# Shaping a minibinder against a NAC domain

How does a small helical protein grip a surface that mixes greasy side chains, charges and exposed backbone? Burying nonpolar groups is favorable, but polar groups stripped of water need new partners. This is the problem posed by our target, a NAC domain-containing protein from Panicoideae.

The target sequence is: MATLAADTPQPDDPAPTPSDDRLLSFLRLKLGGEALPAAAGAHFHDCDIYAADPATLTAGYLPALERKGEGYSWFFFTFVRPKSSTDSRKKRMVGGGAGTWHSERAPRAVLDGEGNCVGHTQYFSYKRKTGKSCSERTDWYMVEFTDGQEGDHDRIHGGEPVLVLCKIYKAHSDSGLNQRRRRV

The 72-residue starting binder is: MTREEILAEIEKLLEKSPPLKEYTPEEREIYLKNSQGSVKLFRDNGLEARAEMYERNGRYAKLYFEMLEAQQ

Co-folded model of the target and the binder:
Amino acid sequence: MATLAADTPQPDDPAPTPSDDRLLSFLRLKLGGEALPAAAGAHFHDCDIYAADPATLTAGYLPALERKGEGYSWFFFTFVRPKSSTDSRKKRMVGGGAGTWHSERAPRAVLDGEGNCVGHTQYFSYKRKTGKSCSERTDWYMVEFTDGQEGDHDRIHGGEPVLVLCKIYKAHSDSGLNQRRRRV
Amino acid sequence: MTREEILAEIEKLLEKSPPLKEYTPEEREIYLKNSQGSVKLFRDNGLEARAEMYERNGRYAKLYFEMLEAQQ
Repeated sequence: MATLAADTPQPDDPAPTPSDDRLLSFLRLKLGGEALPAAAGAHFHDCDIYAADPATLTAGYLPALERKGEGYSWFFFTFVRPKSSTDSRKKRMVGGGAGTWHSERAPRAVLDGEGNCVGHTQYFSYKRKTGKSCSERTDWYMVEFTDGQEGDHDRIHGGEPVLVLCKIYKAHSDSGLNQRRRRV
Repeated sequence: MTREEILAEIEKLLEKSPPLKEYTPEEREIYLKNSQGSVKLFRDNGLEARAEMYERNGRYAKLYFEMLEAQQ
């Protein structure tokens, strides 16, 4: 958010993206049932991100501005569930099979200023299903933020859904449409 | 209870939220929409007590905003 001392912010300007440590503090507030700070709250949404593809999902929500690159990100609190009662692997499929969030790499610890692990990030790319055995890569990406020291990042022990924070964004590699402003 | 007492009780109940009286009309709409999203998300995932909390808080915030607008 660009807050000038004398000026009212432009109506369509998104807010700046918080640091990873700050984002994890927001997740802990949400886990505890507490409200986010007012400056952040309008850009953080409660929604099942696995109900729709990212283009459809993000069209209905106010984005935040990426700190670097001036792109847009959307922030969602959501639940991750096991695939089924007999398969504890995390469900990453979207809708009834329209696509899947694929893990790009192993989770990484997020450290606070004292070097303590305060949570993890995990990176995903969205692949759209195009046929029975065919998928295509999209330019949609997601960073999933999780609280705690979870040792098995691929599974959910106990079968209970896990509340997480997801940052969803579209990669800059589509620079052919240089649409820096959403509206004038 | 008087109108002013009702407003004060709602402010006390929701004091951990941003001060509701400072919300613009757009922010009020966003708040109420997000409240319904929270209710659905938590209820669909079996967290009924949390969903009921969001539902209650949303009802009180809606009443609060309506009462402020009636004073206009």

All structures here are computed, as is every verdict on whether an edit strengthens, weakens or maintains binding. Each variant is built on the baseline, the best design so far, and compared with it. Residues belong to the binder unless assigned to the target.

## 1. I30L and L41K

What happens when helix 3 takes I30L and L41K? The modelled interface deteriorates sharply, leaving no reliable pose. In the baseline, Ile30 touches target Ala42, while Leu41 lies against target Asp46, Asp48, Thr78 and Phe79. Lysine might pair with those acids, but burying its charge beside phenylalanine is probably costly. Either edit could be responsible.

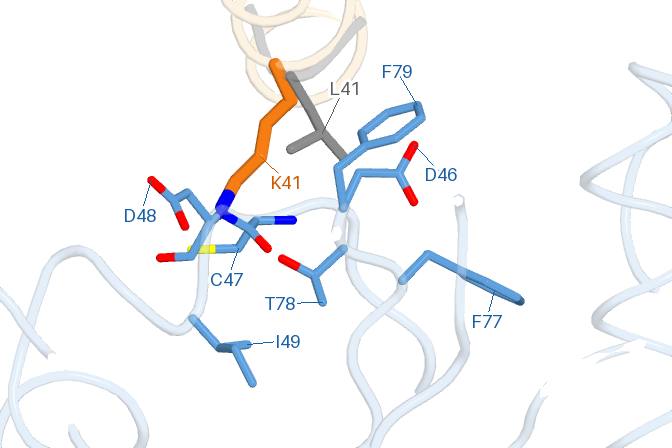
L41K near target Asp46, Asp48 and Phe79, with the old side chain gray, the new one orange and target residues blue. Only one of the repeated predictions is pictured each time, with dashes for its possible hydrogen bonds; the text goes by what most predictions agree on, which may be fewer bonds.

## 2. P18F

How does P18F fare in helix 2? The modelled interface deteriorates greatly. Pro18 rests on target Ala38, whereas phenylalanine meets target Pro37. Hydrogen bonds appear elsewhere, but Leu41 loses target Asp48 and Asn45 loses target Pro161. Proline's rigid ring may help position the binder.

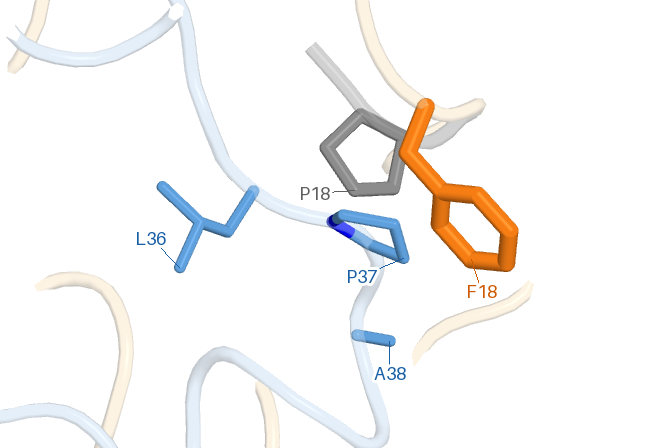
P18F beside target Leu36, Pro37 and Ala38.

## 3. N34L

What does N34L do in helix 3? It brings a steep deterioration in the modelled interface, with no dependable placement. Asn34 only grazes target Gly41, Phe44 and His45, so its contacts explain little. Leucine is similar in size but lacks the amide, suggesting that polarity matters here.

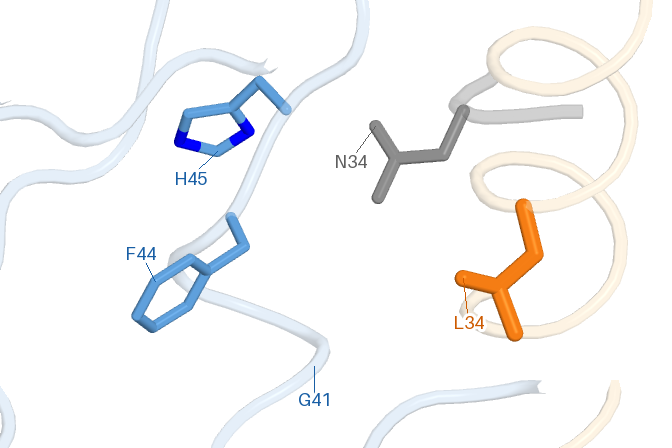
N34L near target Gly41, Phe44 and His45.

## 4. N45Y

And N45Y, at the end of that helix? The modelled interface deteriorates severely, and the pose becomes uncertain. Asn45 fits against target Phe79 and Pro161 while hydrogen bonding to target Arg81. Tyrosine may be too bulky to do both jobs.

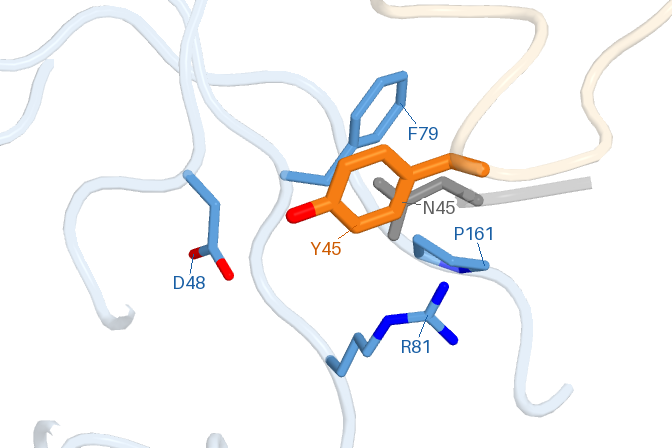
N45Y among target Phe79, Arg81 and Pro161.

## 5. L41A and F42L

What follows from L41A and F42L, neighbors in helix 3? The modelled interface deteriorates a great deal. Alanine merely brushes target Phe79, giving up Leu41's broad contact. Leu42 still reaches that ring but loses target Lys30 and Leu163. Together, the smaller side chains probably leave the patch underfilled.

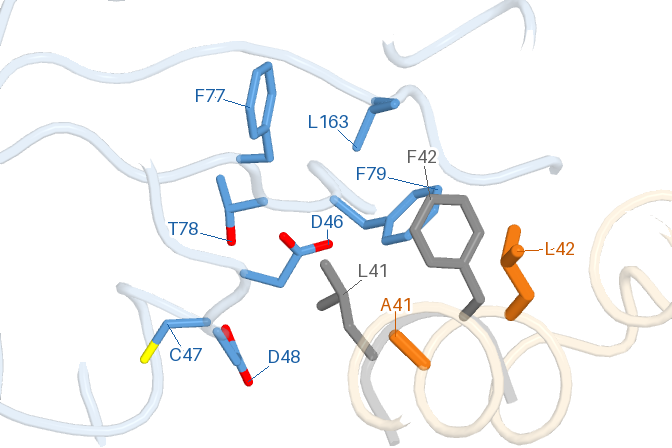
L41A and F42L facing target Asp46, Phe79 and Leu163.

## 6. R28Q

What comes of R28Q in helix 3? The modelled interface improves, and this variant becomes the baseline. Neither arginine nor glutamine makes lasting contact with the target, so direct contacts cannot explain the gain. Removing a positive charge may affect the binder's own helix.

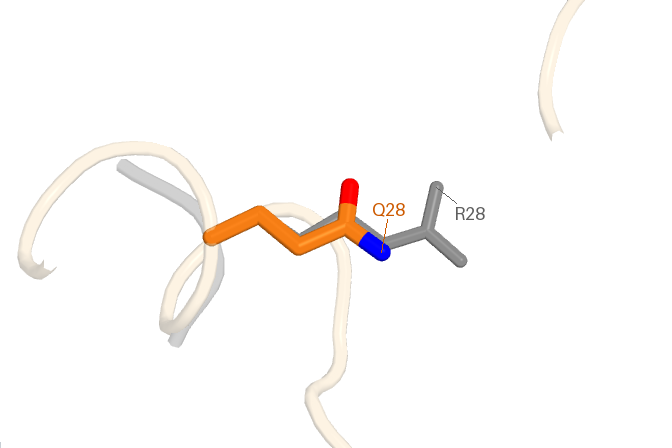
R28Q, with no target residue close enough to draw.

## 7. L20M and R50Q

How do L20M in helix 2 and R50Q in helix 4 fare together? The modelled interface deteriorates drastically, and no convincing pose emerges. Leu20 normally sits on target Ala35, and Arg50 hydrogen bonds to the backbone of target Leu31. Both contacts are at stake, so this pair cannot assign the blame.

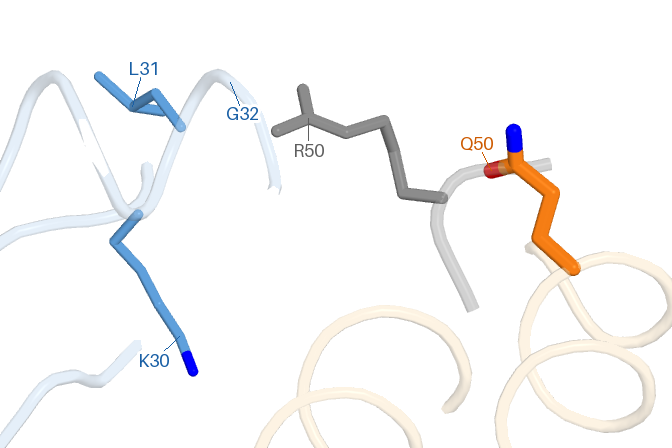
R50Q near target Lys30, Leu31 and Gly32.

## 8. L47K and N57L

What about L47K, in the loop before helix 4, with N57L in that helix? The modelled interface deteriorates. Lys47 keeps leucine's contact with target Phe79 and adds a salt bridge to target Glu160, but Leu57 cannot make asparagine's hydrogen bond to the backbone of target Gly33. The binder shifts, and Lys16 and Ser17 lose their hydrogen bonds to target backbone too. The salt bridge apparently does not repay these losses.

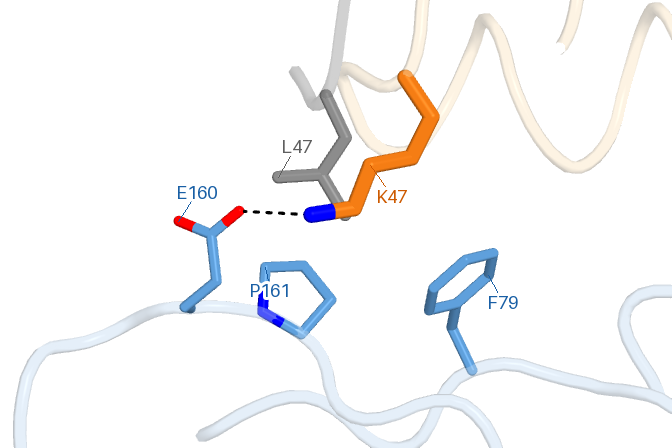
L47K beside target Phe79, Glu160 and Pro161.

## 9. N34F and G37H

How does helix 3 respond to N34F with G37H? A large deterioration of the modelled interface follows, without a trustworthy pose. In this baseline, Asn34 hydrogen bonds to the backbone of target Phe44 and touches target Asp46, which Gly37 skims. Two rings may crowd this space, and phenylalanine cannot supply the hydrogen bond.

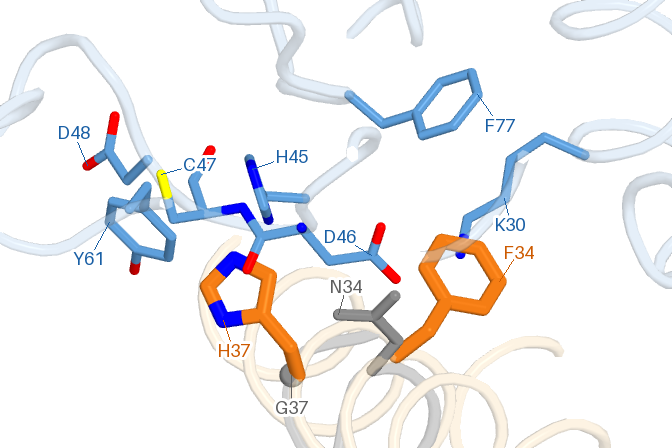
N34F and G37H near target His45, Asp46 and Phe77.

## 10. L20M

What does L20M do alone? The modelled interface deteriorates sharply. Methionine loses leucine's hold on target Ala35, the binder shifts, and Lys16 and Ser17 no longer hydrogen bond to target Gly32 and Ala35. Leucine's branched shape seems to matter beyond hydrophobicity. This edit could account for variant 7, leaving R50Q's effect unknown.

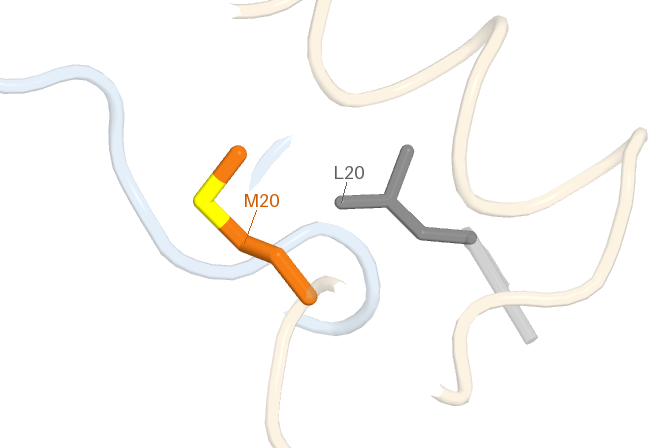
L20M, with no target residue within drawing range.

## 11. K16E and E27I

What results from K16E in helix 1 and E27I in helix 3? Here the modelled interface deteriorates. Glu16 still touches target Gly33 and Glu34 but loses lysine's hydrogen bond to the backbone of target Gly32, and it brings like charges together. Ile27 gives up glutamate's bond to the backbone of target Ala39 and scarcely reaches target Ala42. Either loss could contribute.

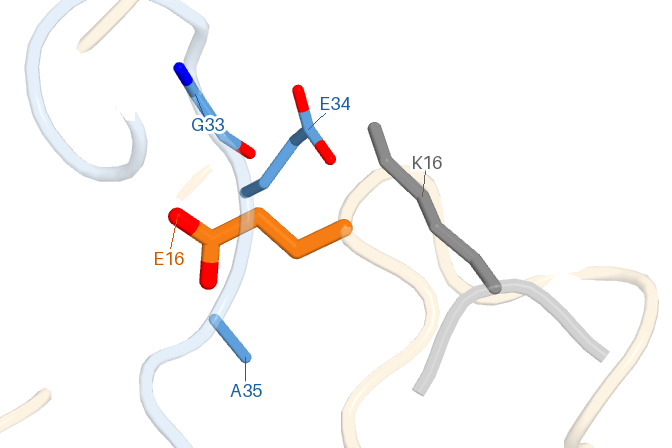
K16E beside target Gly33, Glu34 and Ala35.

## 12. N45D and Y54M

Where do N45D in helix 3 and Y54M in helix 4 lead? The modelled interface deteriorates heavily, with no settled pose. Aspartate could attract target Arg81, but puts a charge where Asn45 meets target Phe79 and Pro161. Methionine lacks the ring and hydroxyl with which Tyr54 covers target Lys30 and Gly33 and bonds to that lysine's backbone. The two effects cannot be separated.

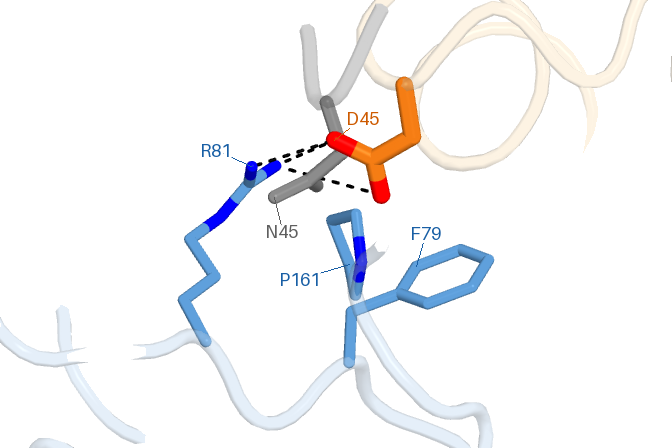
N45D near target Phe79, Arg81 and Pro161.

## 13. N34Q

How does N34Q fare in helix 3? Under this edit the modelled interface deteriorates greatly. Glutamine loses the hydrogen bond to the backbone of target Phe44 and only brushes target Asp46 and its surroundings. Lys16 and Ser17 lose their backbone partners as well. With variants 3 and 9, this suggests the position needs both an amide and asparagine's short reach.

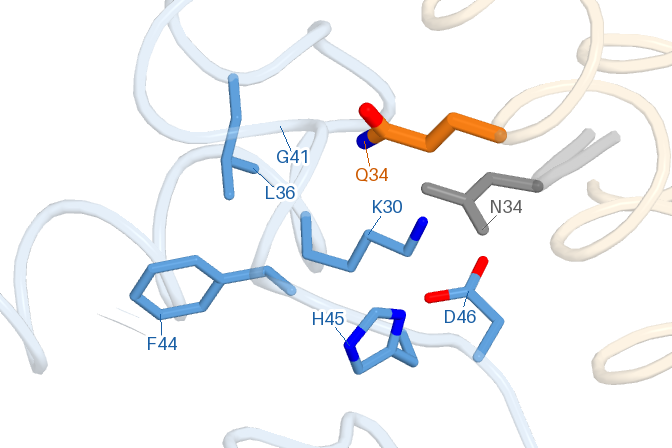
N34Q among target Gly41, Phe44 and Asp46.

## 14. P19A and G58A

What is the effect of P19A in helix 2 with G58A in helix 4? The modelled interface improves, and both edits join the baseline. Ala19 has only faint contact with target Leu36 and Pro37, where proline sat snugly, and residue 58 makes no steady target contact either way. Elsewhere, Asn34 gains a bond to the backbone of target Gly41, and Glu27 meets target Ala38. Alanine may steady helix 4 better than glycine, though neither edit is tested alone.

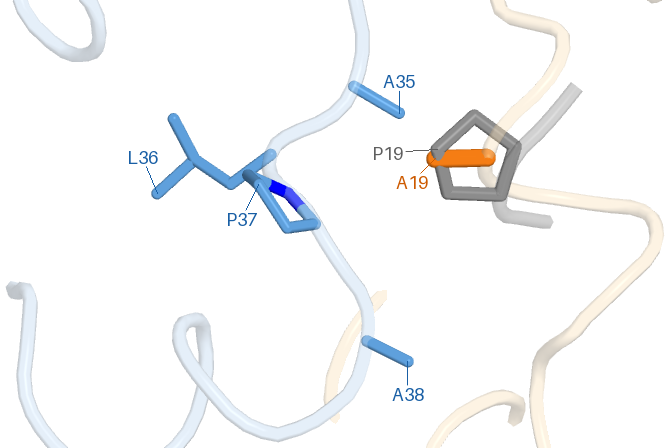
P19A beside target Ala35, Leu36 and Pro37.

## 15. L20E and M53L

What happens with L20E in helix 2 and M53L in helix 4? The result is a major deterioration of the modelled interface. Leu53 preserves methionine's contact with target Gly33, but Glu20 lets go of target Ala35, as does Ser17. The resemblance to variant 10 points toward the loss of Leu20, without clearing M53L.

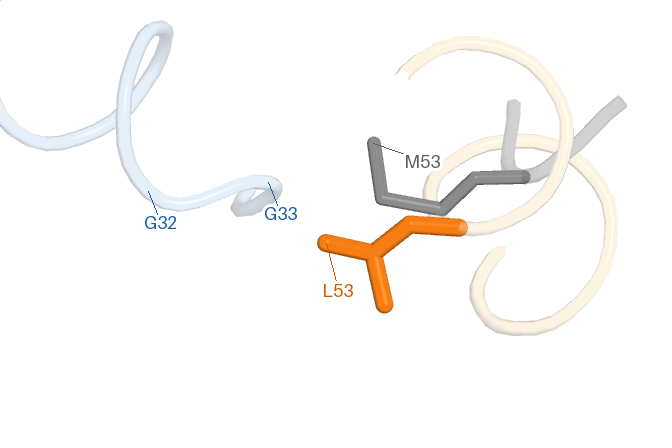
M53L next to target Gly32 and Gly33.

## 16. K21L and R50H

How do K21L in helix 2 and R50H in helix 4 fare? The modelled interface improves, so both are carried forward. Residue 21 has no lasting target contact before or after. His50 keeps arginine's hydrogen bond to the backbone of target Leu31, while Met53 gains target Gly32 and the backbone of Ser38 bonds to target Asp46. A compact donor may allow closer seating, but the credit belongs to the pair.

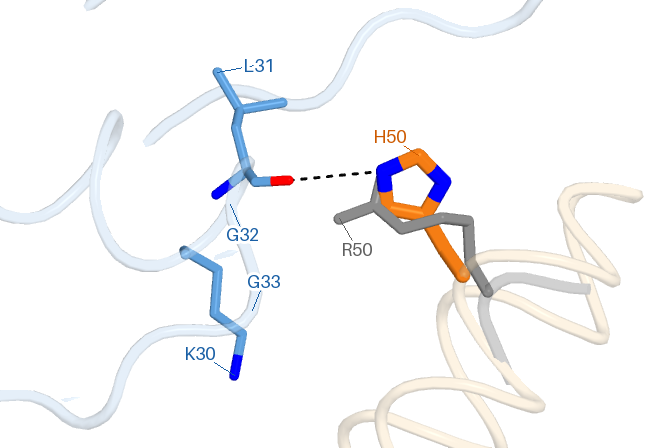
R50H beside target Lys30, Leu31 and Gly32.

## 17. Y31I and N45R

What do Y31I and N45R do in helix 3? The modelled interface deteriorates severely, and the binder cannot be placed reliably. Isoleucine replaces a ring resting on target Ala35. Arginine puts a long, positive side chain where Asn45 bonds to target Arg81, inviting crowding and repulsion. Either edit may contribute.

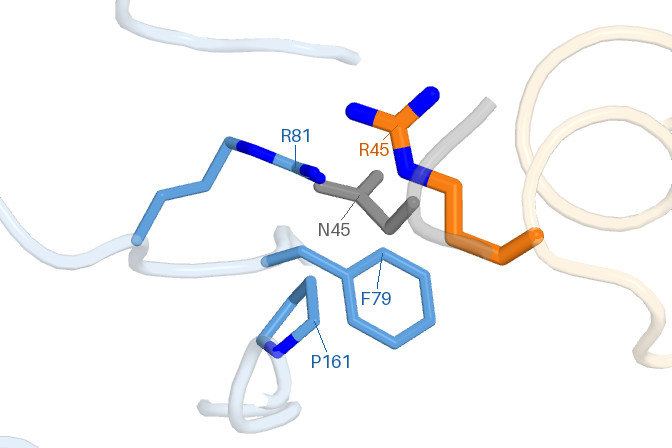
N45R near target Phe79, Arg81 and Pro161.

## What this target wants

The best design is variant 16, carrying P19A, K21L, R28Q, R50H and G58A. Its modelled interface is confidently predicted and greatly improves on the start.

Its sequence is: MTREEILAEIEKLLEKSPALLEYTPEEQEIYLKNSQGSVKLFRDNGLEAHAEMYERNARYAKLYFEMLEAQQ

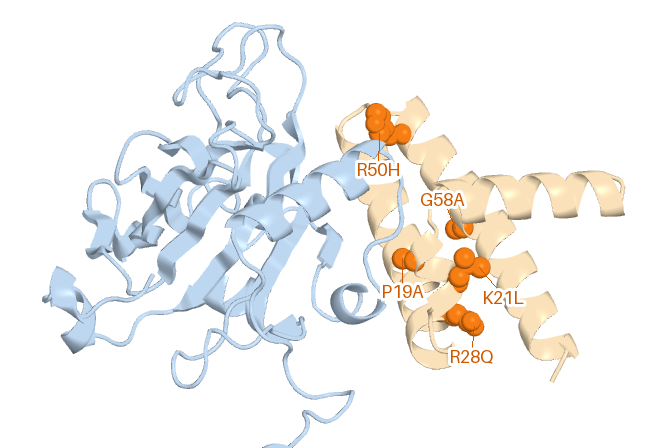
The final complex, with the target pale blue, the binder pale orange and side chains that differ from the start as orange spheres.

The predictions favor substantial nonpolar side chains around target Phe79, supplied by Leu41, Phe42 and Leu47. Beside them, small, neutral Asn45 reaches target Arg81, while Ser38 bonds to target Lys30 and Asp46.

Along the target stretch from Lys30 to Gly41, they favor well-placed partners for the backbone: Lys16, Ser17, Tyr23, Asn34, His50, Tyr54 and Asn57. Leu20 and Tyr31 cover target Ala35. Single edits give the clearest support for keeping Pro18, Leu20, Asn34 and Asn45.

The models argue against shrinking the nonpolar pair at 41 and 42, adding bulk at 34 or 45, and trading backbone hydrogen bonds for a salt bridge. Even conservative swaps at 20 and 34 are predicted to be costly. The favored edits mostly lie at the rim or away from the target and leave the central contacts largely intact.